# A nanobody against a NifU C-terminal domain protein

Our target was a NIF system FeS cluster assembly protein from Hyphomicrobiales, containing a NifU C-terminal domain: MTTLQRIRLIENAVEDMRSYLRADGGDCELVDVDGDQVHVKLSGACIGCQPASVTISGMRQKLNEATGLALRVLPVS

Our starting binder was a nanobody of 120 residues: QVQLQESGGGLVQPGGSLRLSCAASGSSISNLLLGWYRQDPGKGRELVALIDIYGEPDYAGSVKGRFTISRDNAKNTVYLEMSSLKPEDTAVYYCNAARIYGFRAAEAFWGQGTQVTVSS

Backbone model:
Amino acid sequence: MTTLQRIRLIENAVEDMRSYLRADGGDCELVDVDGDQVHVKLSGACIGCQPASVTISGMRQKLNEATGLALRVLPVS
Amino acid sequence: QVQLQESGGGLVQPGGSLRLSCAASGSSISNLLLGWYRQDPGKGRELVALIDIYGEPDYAGSVKGRFTISRDNAKNTVYLEMSSLKPEDTAVYYCNAARIYGFRAAEAFWGQGTQVTVSS
């Protein structure tokens, strides 16, 4: 897989997650892909009044399931 | 339904180590997001560490490098190995298990807590 193909796969997977987050009053924005680090900005209401780390763990699971990669998801302010 | 029972808390000197265990019963933890939270008196619960169904951990910044979360699905148990303990780590530590639907923790289960006290 080329570097460009990898980035597009990650971009598409993040975009697919946005509809799930919006259903719960949240959203996310892909900020950067740096190797295996995927930087996202979370916005909107607290999902189920849970720590953002719980949401990040769920996003990591979903991303890795969708892409077959071993990605890290890092929140940005 | 999952029932959680913590053990391993106690009194330890600064710089010491403890291993917390959380035994689950009623159902398998294999498909659950597992975590440790802690609570000081008069404050809310603070997330300490999470471990997902694939075994990938996530840590609060204050404990990263000192604490290690692990899971043993065969023994239906989650662990928190704590080293280089500081007085500010003193708290009641709670085990948590939750199923993730979408990106929301649901069907969450909590243990009763175990006291960790770090004091000279």
């Amino acid at each position: 897989m080329t570097t460009l193909q990898r980035i597009r796969l990650i971009e598409n997977a993040v975009e697919d997650m946005r509809s799930y987050l919006r259903a719960d009053g949240g959203d996310c924005e892909l900020v950067d892909v740096d190797g295996d680090q995927v930087h996202v900005k979370l916005s909107g209401a607290c999902i189920g009044c849970q720590p953002a780390s719980v949401t990040i763990s769920g996003m990591r699971q979903k991303l890795n399931e969708a892409t077959g990669l071993a990605l890290r998801v890092l929140p940005v302010s | 339904q999952v029932q959680l029972q913590e053990s391993g808390g106690g009194l330890v000197q600064p710089g010491g180590s403890l291993r917390l265990s959380c035994a689950a019963s009623g159902s398998s933890i294999s498909n659950l997001l597992l975590g440790w939270y802690r609570q000081d008196p008069g404050k809310g619960r603070e997330l300490v560490a999470l471990i997902d169904i694939y075994g990938e951990p996530d840590y609060a910044g204050s404990v990263k490098g000192r604490f290690t979360i692990s899971r043993d699905n065969a023994k239906n148990t989650v662990y928190l190995e704590m080293s280089s303990l500081k007085p500010e780590d003193t708290a009641v530590y709670y085990c948590n298990a939750a199923r993730i639907y979408g990106f929301r923790a649901a069907e969450a289960f909590w243990g009763q807590g175990t006291q960790v006290t770090v004091s000279s």

The site lay mainly on the target's helices and a loop running through Ile47, Gln50 and Pro51. The nanobody's CDR2 met the stretch from Ser53 to Gln61, while CDR3 reached a largely hydrophobic patch around Met17, Tyr20, Leu21 and Met59. Residues are numbered sequentially along each chain, without an antibody numbering scheme.

All structures here were predicted, and every verdict on binding was computed from them rather than measured. Each step changed the best design so far, which we will call the parent sequence, and was compared with it.

## CDR2 beside the target's Arg60 and Gln61

We began with p.Tyr54Phe, at a CDR2 tyrosine that rested against the target's Gln61. The change was predicted to be harmless, and the parent sequence stayed. Phenylalanine made the same contact, suggesting that the hydroxyl contributed little.

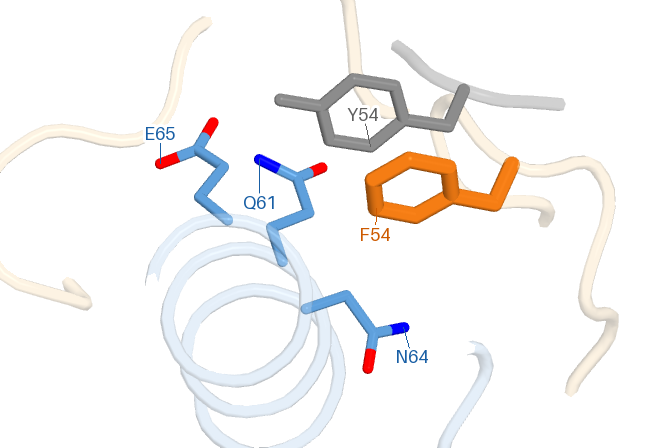
The p.Tyr54Phe change near target Gln61, Asn64 and Glu65, with the old side chain gray, the new one orange and target residues blue. Throughout, dashed lines are the polar contacts of just the one model drawn; some don't hold up in repeat predictions, and the text doesn't count them.

Next came p.Asp52Phe. The binder's Asp52 formed a salt bridge with target Arg60 and touched Gln61. The modelled interaction was about as strong as before, so aspartate remained. The pose shifted, however: Phe52 lay against target Val54 and Ser57, while the binder's Glu56 paired with Arg60 and its Asp58 hydrogen-bonded to target Ser53. That rearrangement may have offset the lost bridge.

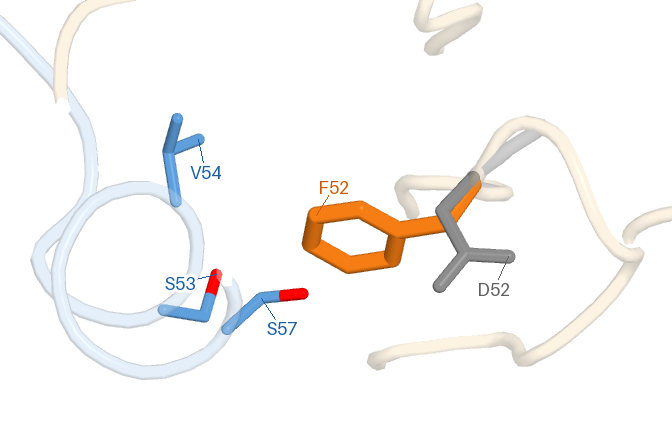
The p.Asp52Phe change near target Ser53, Val54 and Ser57, with the old binder laid onto the new pose.

## CDR3 at the loop and the hydrophobic patch

The third step, p.Arg104Gly, removed a CDR3 side chain that leaned on target Ile47. This variant was expected to be a weaker binder and was set aside. It yielded no reliable pose to inspect, but glycine plausibly gave up the packing and made the loop more flexible.

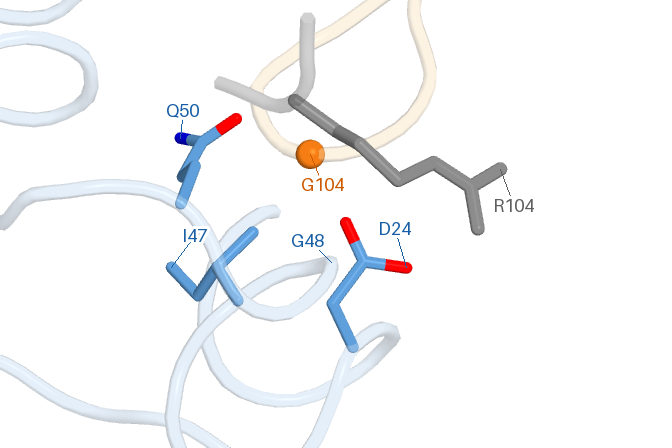
The p.Arg104Gly variant laid onto the earlier design's pose, near target Asp24, Ile47 and Gln50.

The same arginine, with its Ile47 contact, then underwent p.Arg104Lys. Predicted binding was essentially unchanged, and arginine stayed. Lysine reached Ile47 and formed a salt bridge with target Asp24, although CDR2 lost two of its holds on Gln61. Either long, positively charged side chain seemed to serve.

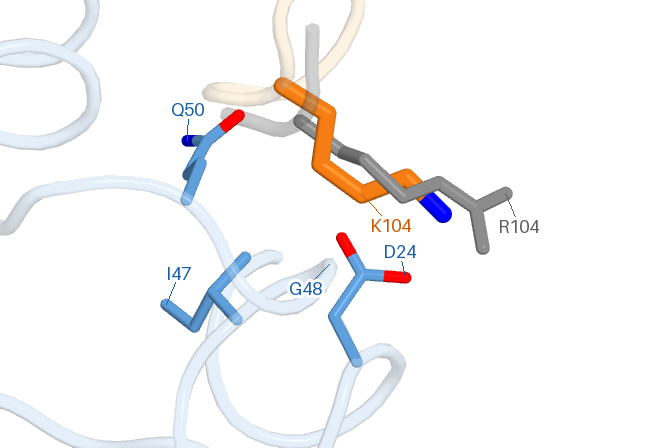
The p.Arg104Lys change beside target Asp24, Ile47 and Gln50.

One position back, we had p.Phe103Leu. The binder's Phe103 sat among target Met17, Tyr20, Leu21, Gly58, Met59 and Lys62, with a backbone hydrogen bond to Gln50. The variant was predicted to bind far better and became the parent sequence. Leucine retained all those contacts and added Ile47. A smaller, branched side chain probably fitted this hydrophobic pocket more comfortably than a rigid ring.

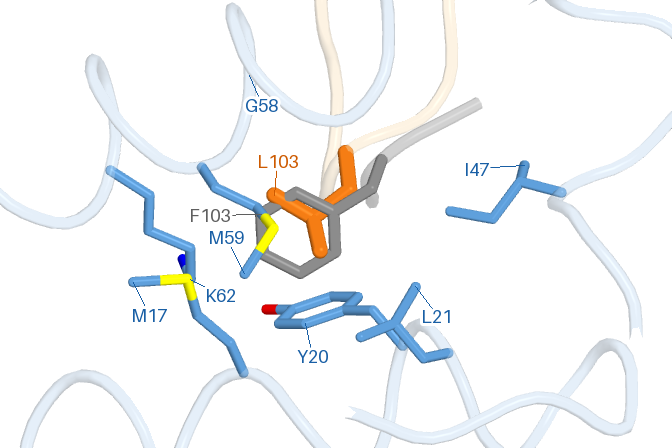
The p.Phe103Leu change among target Met17, Tyr20, Leu21, Ile47 and Met59.

## The CDR2 salt bridge and the CDR3 tip

With p.Asp52Leu, we returned to the binder's aspartate, whose contact was now just the salt bridge to target Arg60. The modelled interaction got much weaker, and the change was dropped. Leucine touched target Ser57 and Gln61 but could not pair with a charge, and the binder's Leu33, Leu50 and Ile53 each lost a contact. Apparently nothing made up for the bridge this time.

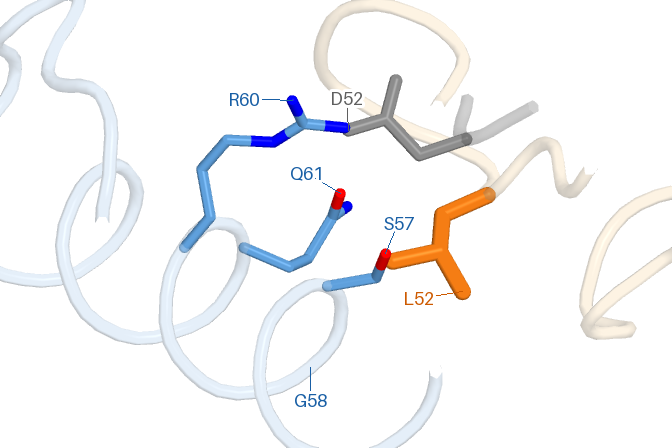
The p.Asp52Leu change near target Ser57, Arg60 and Gln61.

Step seven combined p.Gly102Asp, p.Leu103Tyr and p.Ala105Thr in CDR3. Gly102 had only grazed target Tyr20, Leu103 filled the pocket, and Ala105 made a backbone hydrogen bond to target Gln50. Together they were computed to be unfavorable, and none was kept. Asp102 met Tyr20 and Thr105 preserved the bond, but Tyr103 reached only Tyr20, Leu21 and Met59. A poorly seated ring was a plausible cause, though no change was tested alone.

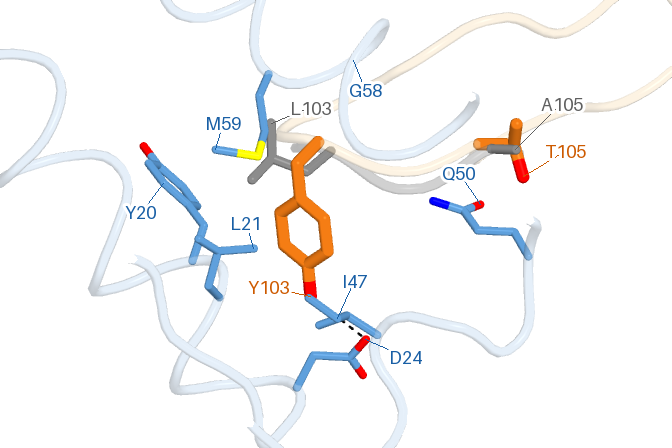
The p.Leu103Tyr and p.Ala105Thr changes near target Tyr20, Leu21, Gln50 and Met59.

## The edge of CDR2

We then came to p.Asp58Arg, at a binder residue with no consistent target contact. This variant was expected to be a stronger binder, and it took over as the parent sequence. Arginine lay along target Ser53 and Ile56 and hydrogen-bonded to the backbone of Val73, in a strand. Its length probably let it reach surface that aspartate could not, and the reversed charge may also have helped.

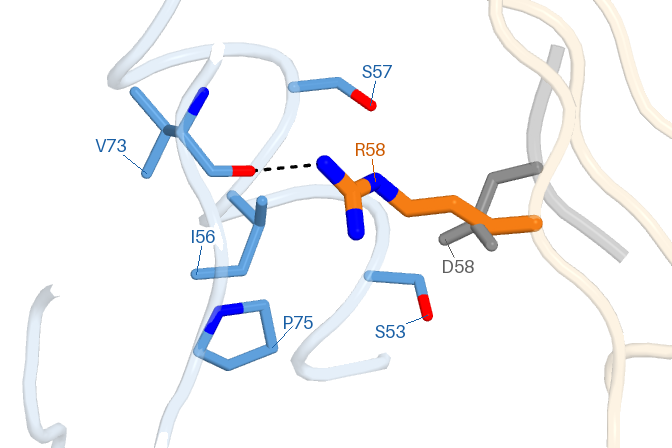
The p.Asp58Arg change beside target Ser53, Ile56 and Val73.

The following step, p.Arg58Tyr, replaced that arginine and its links to Ser53, Ile56 and Val73. Tyrosine was predicted to bind worse, so arginine remained. The ring still touched Ser53 and Ile56, but the Val73 bond disappeared, as did the salt bridge between binder Glu56 and target Arg60. Covering the same two residues was seemingly not enough.

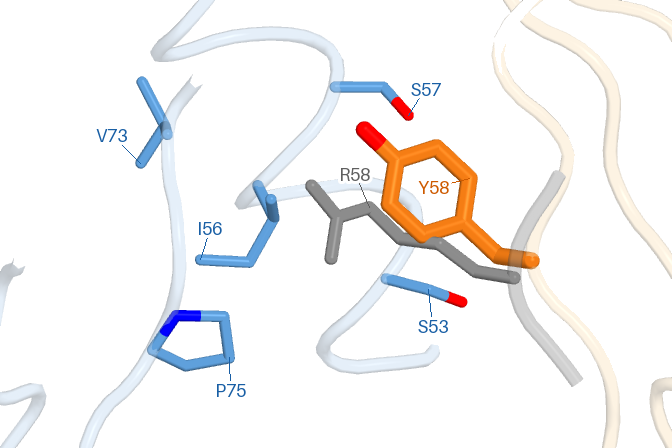
The p.Arg58Tyr change beside target Ser53, Ile56 and Val73.

In p.Ile53Leu, a binder isoleucine lying against target Gln61 became its isomer. The change was computed to be neutral and was not adopted. Leucine held the contact, although neighbouring Tyr54 lost its own with Gln61. The exact branching here appeared to matter little.

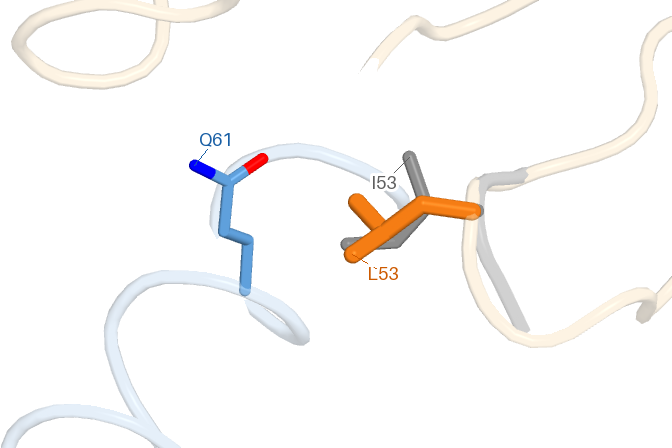
The p.Ile53Leu change beside target Gln61.

## The hydrophobic pocket and the CDR2 face

With p.Leu103Phe, the binder regained its original ring at a position where leucine was touching target Tyr20, Leu21, Ile47, Gly58, Met59 and Lys62. The reversal was predicted to be harmful, and leucine stayed. Phenylalanine picked up Met17 and lost Ile47. The contacts differed little, so shape was the likelier explanation, and leucine had now been preferred in two backgrounds.

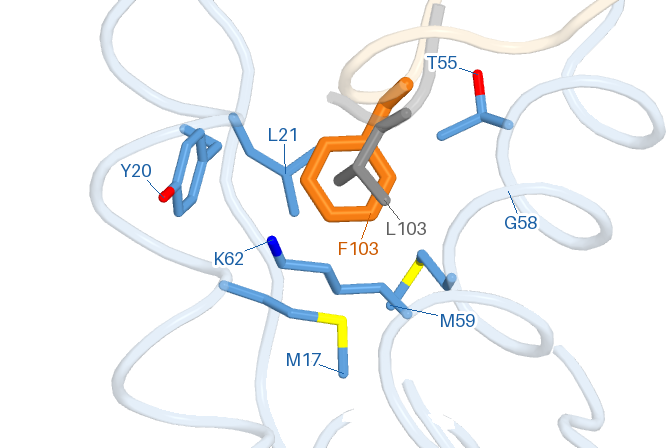
The p.Leu103Phe change among target Met17, Tyr20, Leu21, Met59 and Lys62.

Step twelve brought p.Leu50Phe, p.Tyr54Pro and p.Arg58Glu together in CDR2. Leu50 had touched target Ser53 and Val54, Tyr54 had rested on Arg60 and Gln61, and Arg58 had reached Ser53, Ile56 and Val73. The result was expected to be a much weaker binder and was discarded. Phe50 added Ser57, but neither Pro54 nor Glu58 kept a stable contact, and the binder's Leu33 and Ile53 also lost their packing. Proline might have distorted the loop, and glutamate removed a positive charge, but their effects could not be separated.

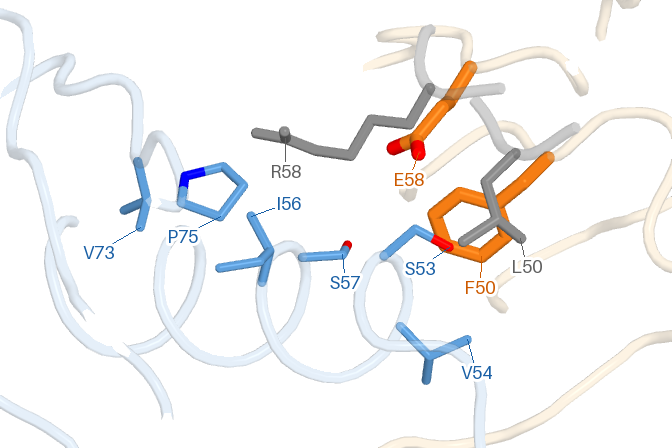
The p.Arg58Glu and p.Leu50Phe changes near target Ser53, Val54, Ile56 and Val73.

## The charged residues of CDR2

The next change was p.Asp52Ile, again at the binder's salt bridge to target Arg60. It was computed to be strongly unfavorable, leaving the parent sequence in place. No trustworthy pose emerged. As with leucine, the likely problem was an uncharged side chain where Arg60 had found a partner.

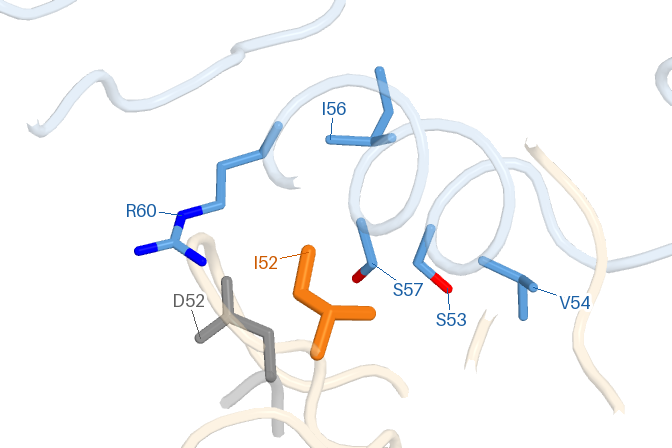
The p.Asp52Ile change near target Val54, Ser57 and Arg60.

Then p.Arg58Lys exchanged the binder arginine that spanned target Ser53, Ile56 and Val73. The modelled interaction held about level, and arginine was retained. Lysine touched Ser53 and Ile56 without bonding to Val73, so that bond looked dispensable. A long, flexible, positive side chain better explained why both outdid tyrosine and aspartate.

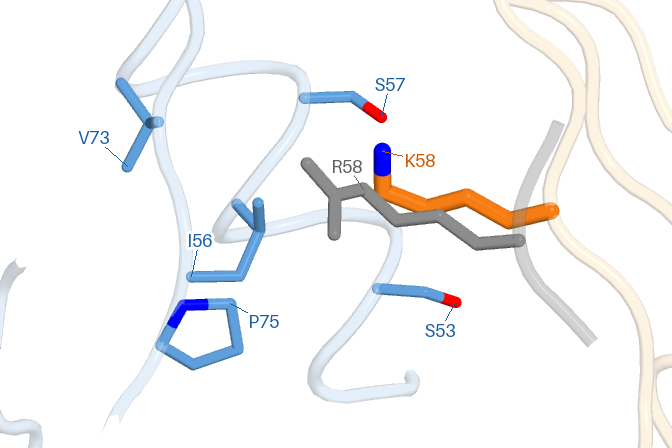
The p.Arg58Lys change beside target Ser53, Ile56 and Val73.

With p.Asp52Trp, the binder's partner for target Arg60 became the largest aromatic residue. This variant was predicted to bind far worse and was not carried forward. Its pose was too uncertain to interpret, though losing the charge was again a likely cause. Among the replacements here, only phenylalanine had broken even, in an earlier parent sequence and with a shifted pose.

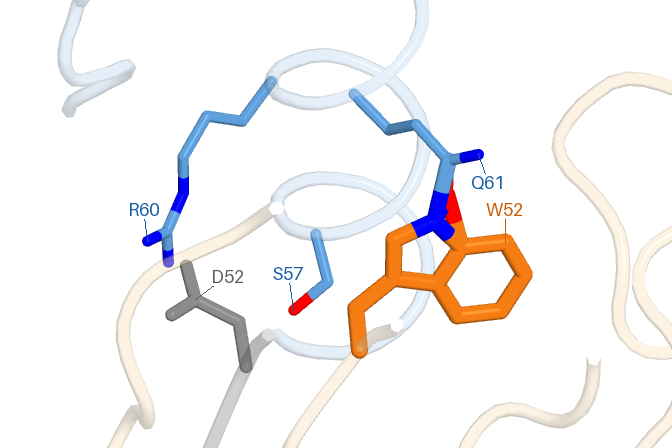
The p.Asp52Trp change near target Ser57, Arg60 and Gln61.

## The CDR3 residues flanking Leu103

Step sixteen joined p.Gly102Asn, p.Arg104Lys and p.Ala105Ile. Gly102 scarcely met target Tyr20, Arg104 by now paired with Asp24 as well as touching Ile47, and Ala105 bonded through its backbone to Gln50. The modelled interaction got stronger, and all three entered the parent sequence.

Asn102 rested on Tyr20 and hydrogen-bonded to target Lys62, while Lys104 kept arginine's contacts. Ile105 preserved the backbone bond and added packing against Gln50 and Val54, and Leu103 traded Ile47 for Met17. Since lysine alone had been neutral earlier, the larger side chains at 102 and 105 were plausible contributors, but neither was isolated.

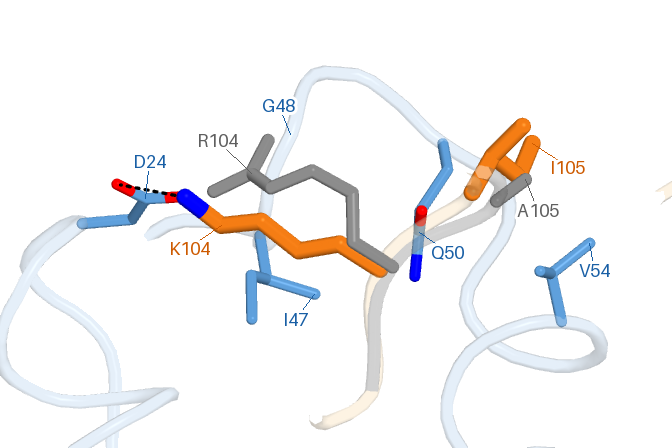
The p.Arg104Lys and p.Ala105Ile changes near target Asp24, Ile47, Gln50 and Val54.

## The whole interface

That variant was the best design overall: QVQLQESGGGLVQPGGSLRLSCAASGSSISNLLLGWYRQDPGKGRELVALIDIYGEPRYAGSVKGRFTISRDNAKNTVYLEMSSLKPEDTAVYYCNAARIYNLKIAEAFWGQGTQVTVSS

It carried p.Asp58Arg, p.Gly102Asn, p.Phe103Leu, p.Arg104Lys and p.Ala105Ile. It was predicted to bind far better than the starting nanobody, with a confidently modelled interface.

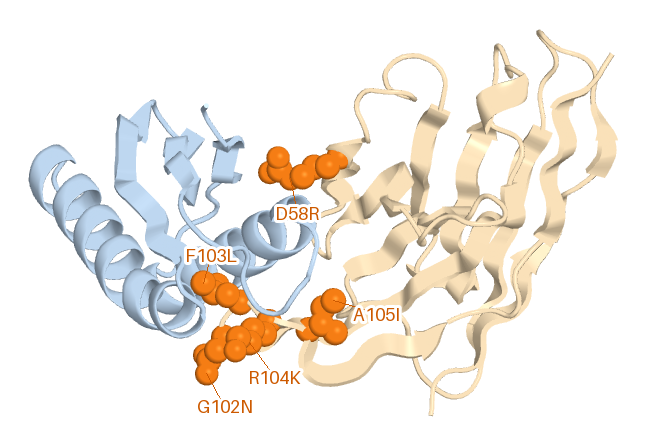
The final complex, with the target pale blue, the binder pale orange and side chains that differ from the start as orange spheres.

So what did this target want? In CDR3, the predictions favored leucine at 103, in the pocket formed by target Met17, Tyr20, Leu21 and Met59, with the backbone at 103 and 105 bonded to Gln50. They favored lysine or arginine at 104, facing Asp24 and Ile47. A polar asparagine at 102 and a hydrophobic isoleucine at 105 were supported as part of a combination.

In CDR2, they favored aspartate at 52 opposite target Arg60, with Glu56 also bridging to Arg60 and Arg72 in the final model. Position 58 did best with arginine or lysine reaching toward Ile56. Positions 53 and 54 tolerated conservative swaps, while the binder's Leu33, Leu47 and Leu50 supplied packing along target Pro51 to Ser57.

The predictions argued against an aromatic ring at 103, glycine at 104, and tyrosine or an acidic residue at 58. They argued most strongly against giving up the charge at 52 for leucine, isoleucine or tryptophan.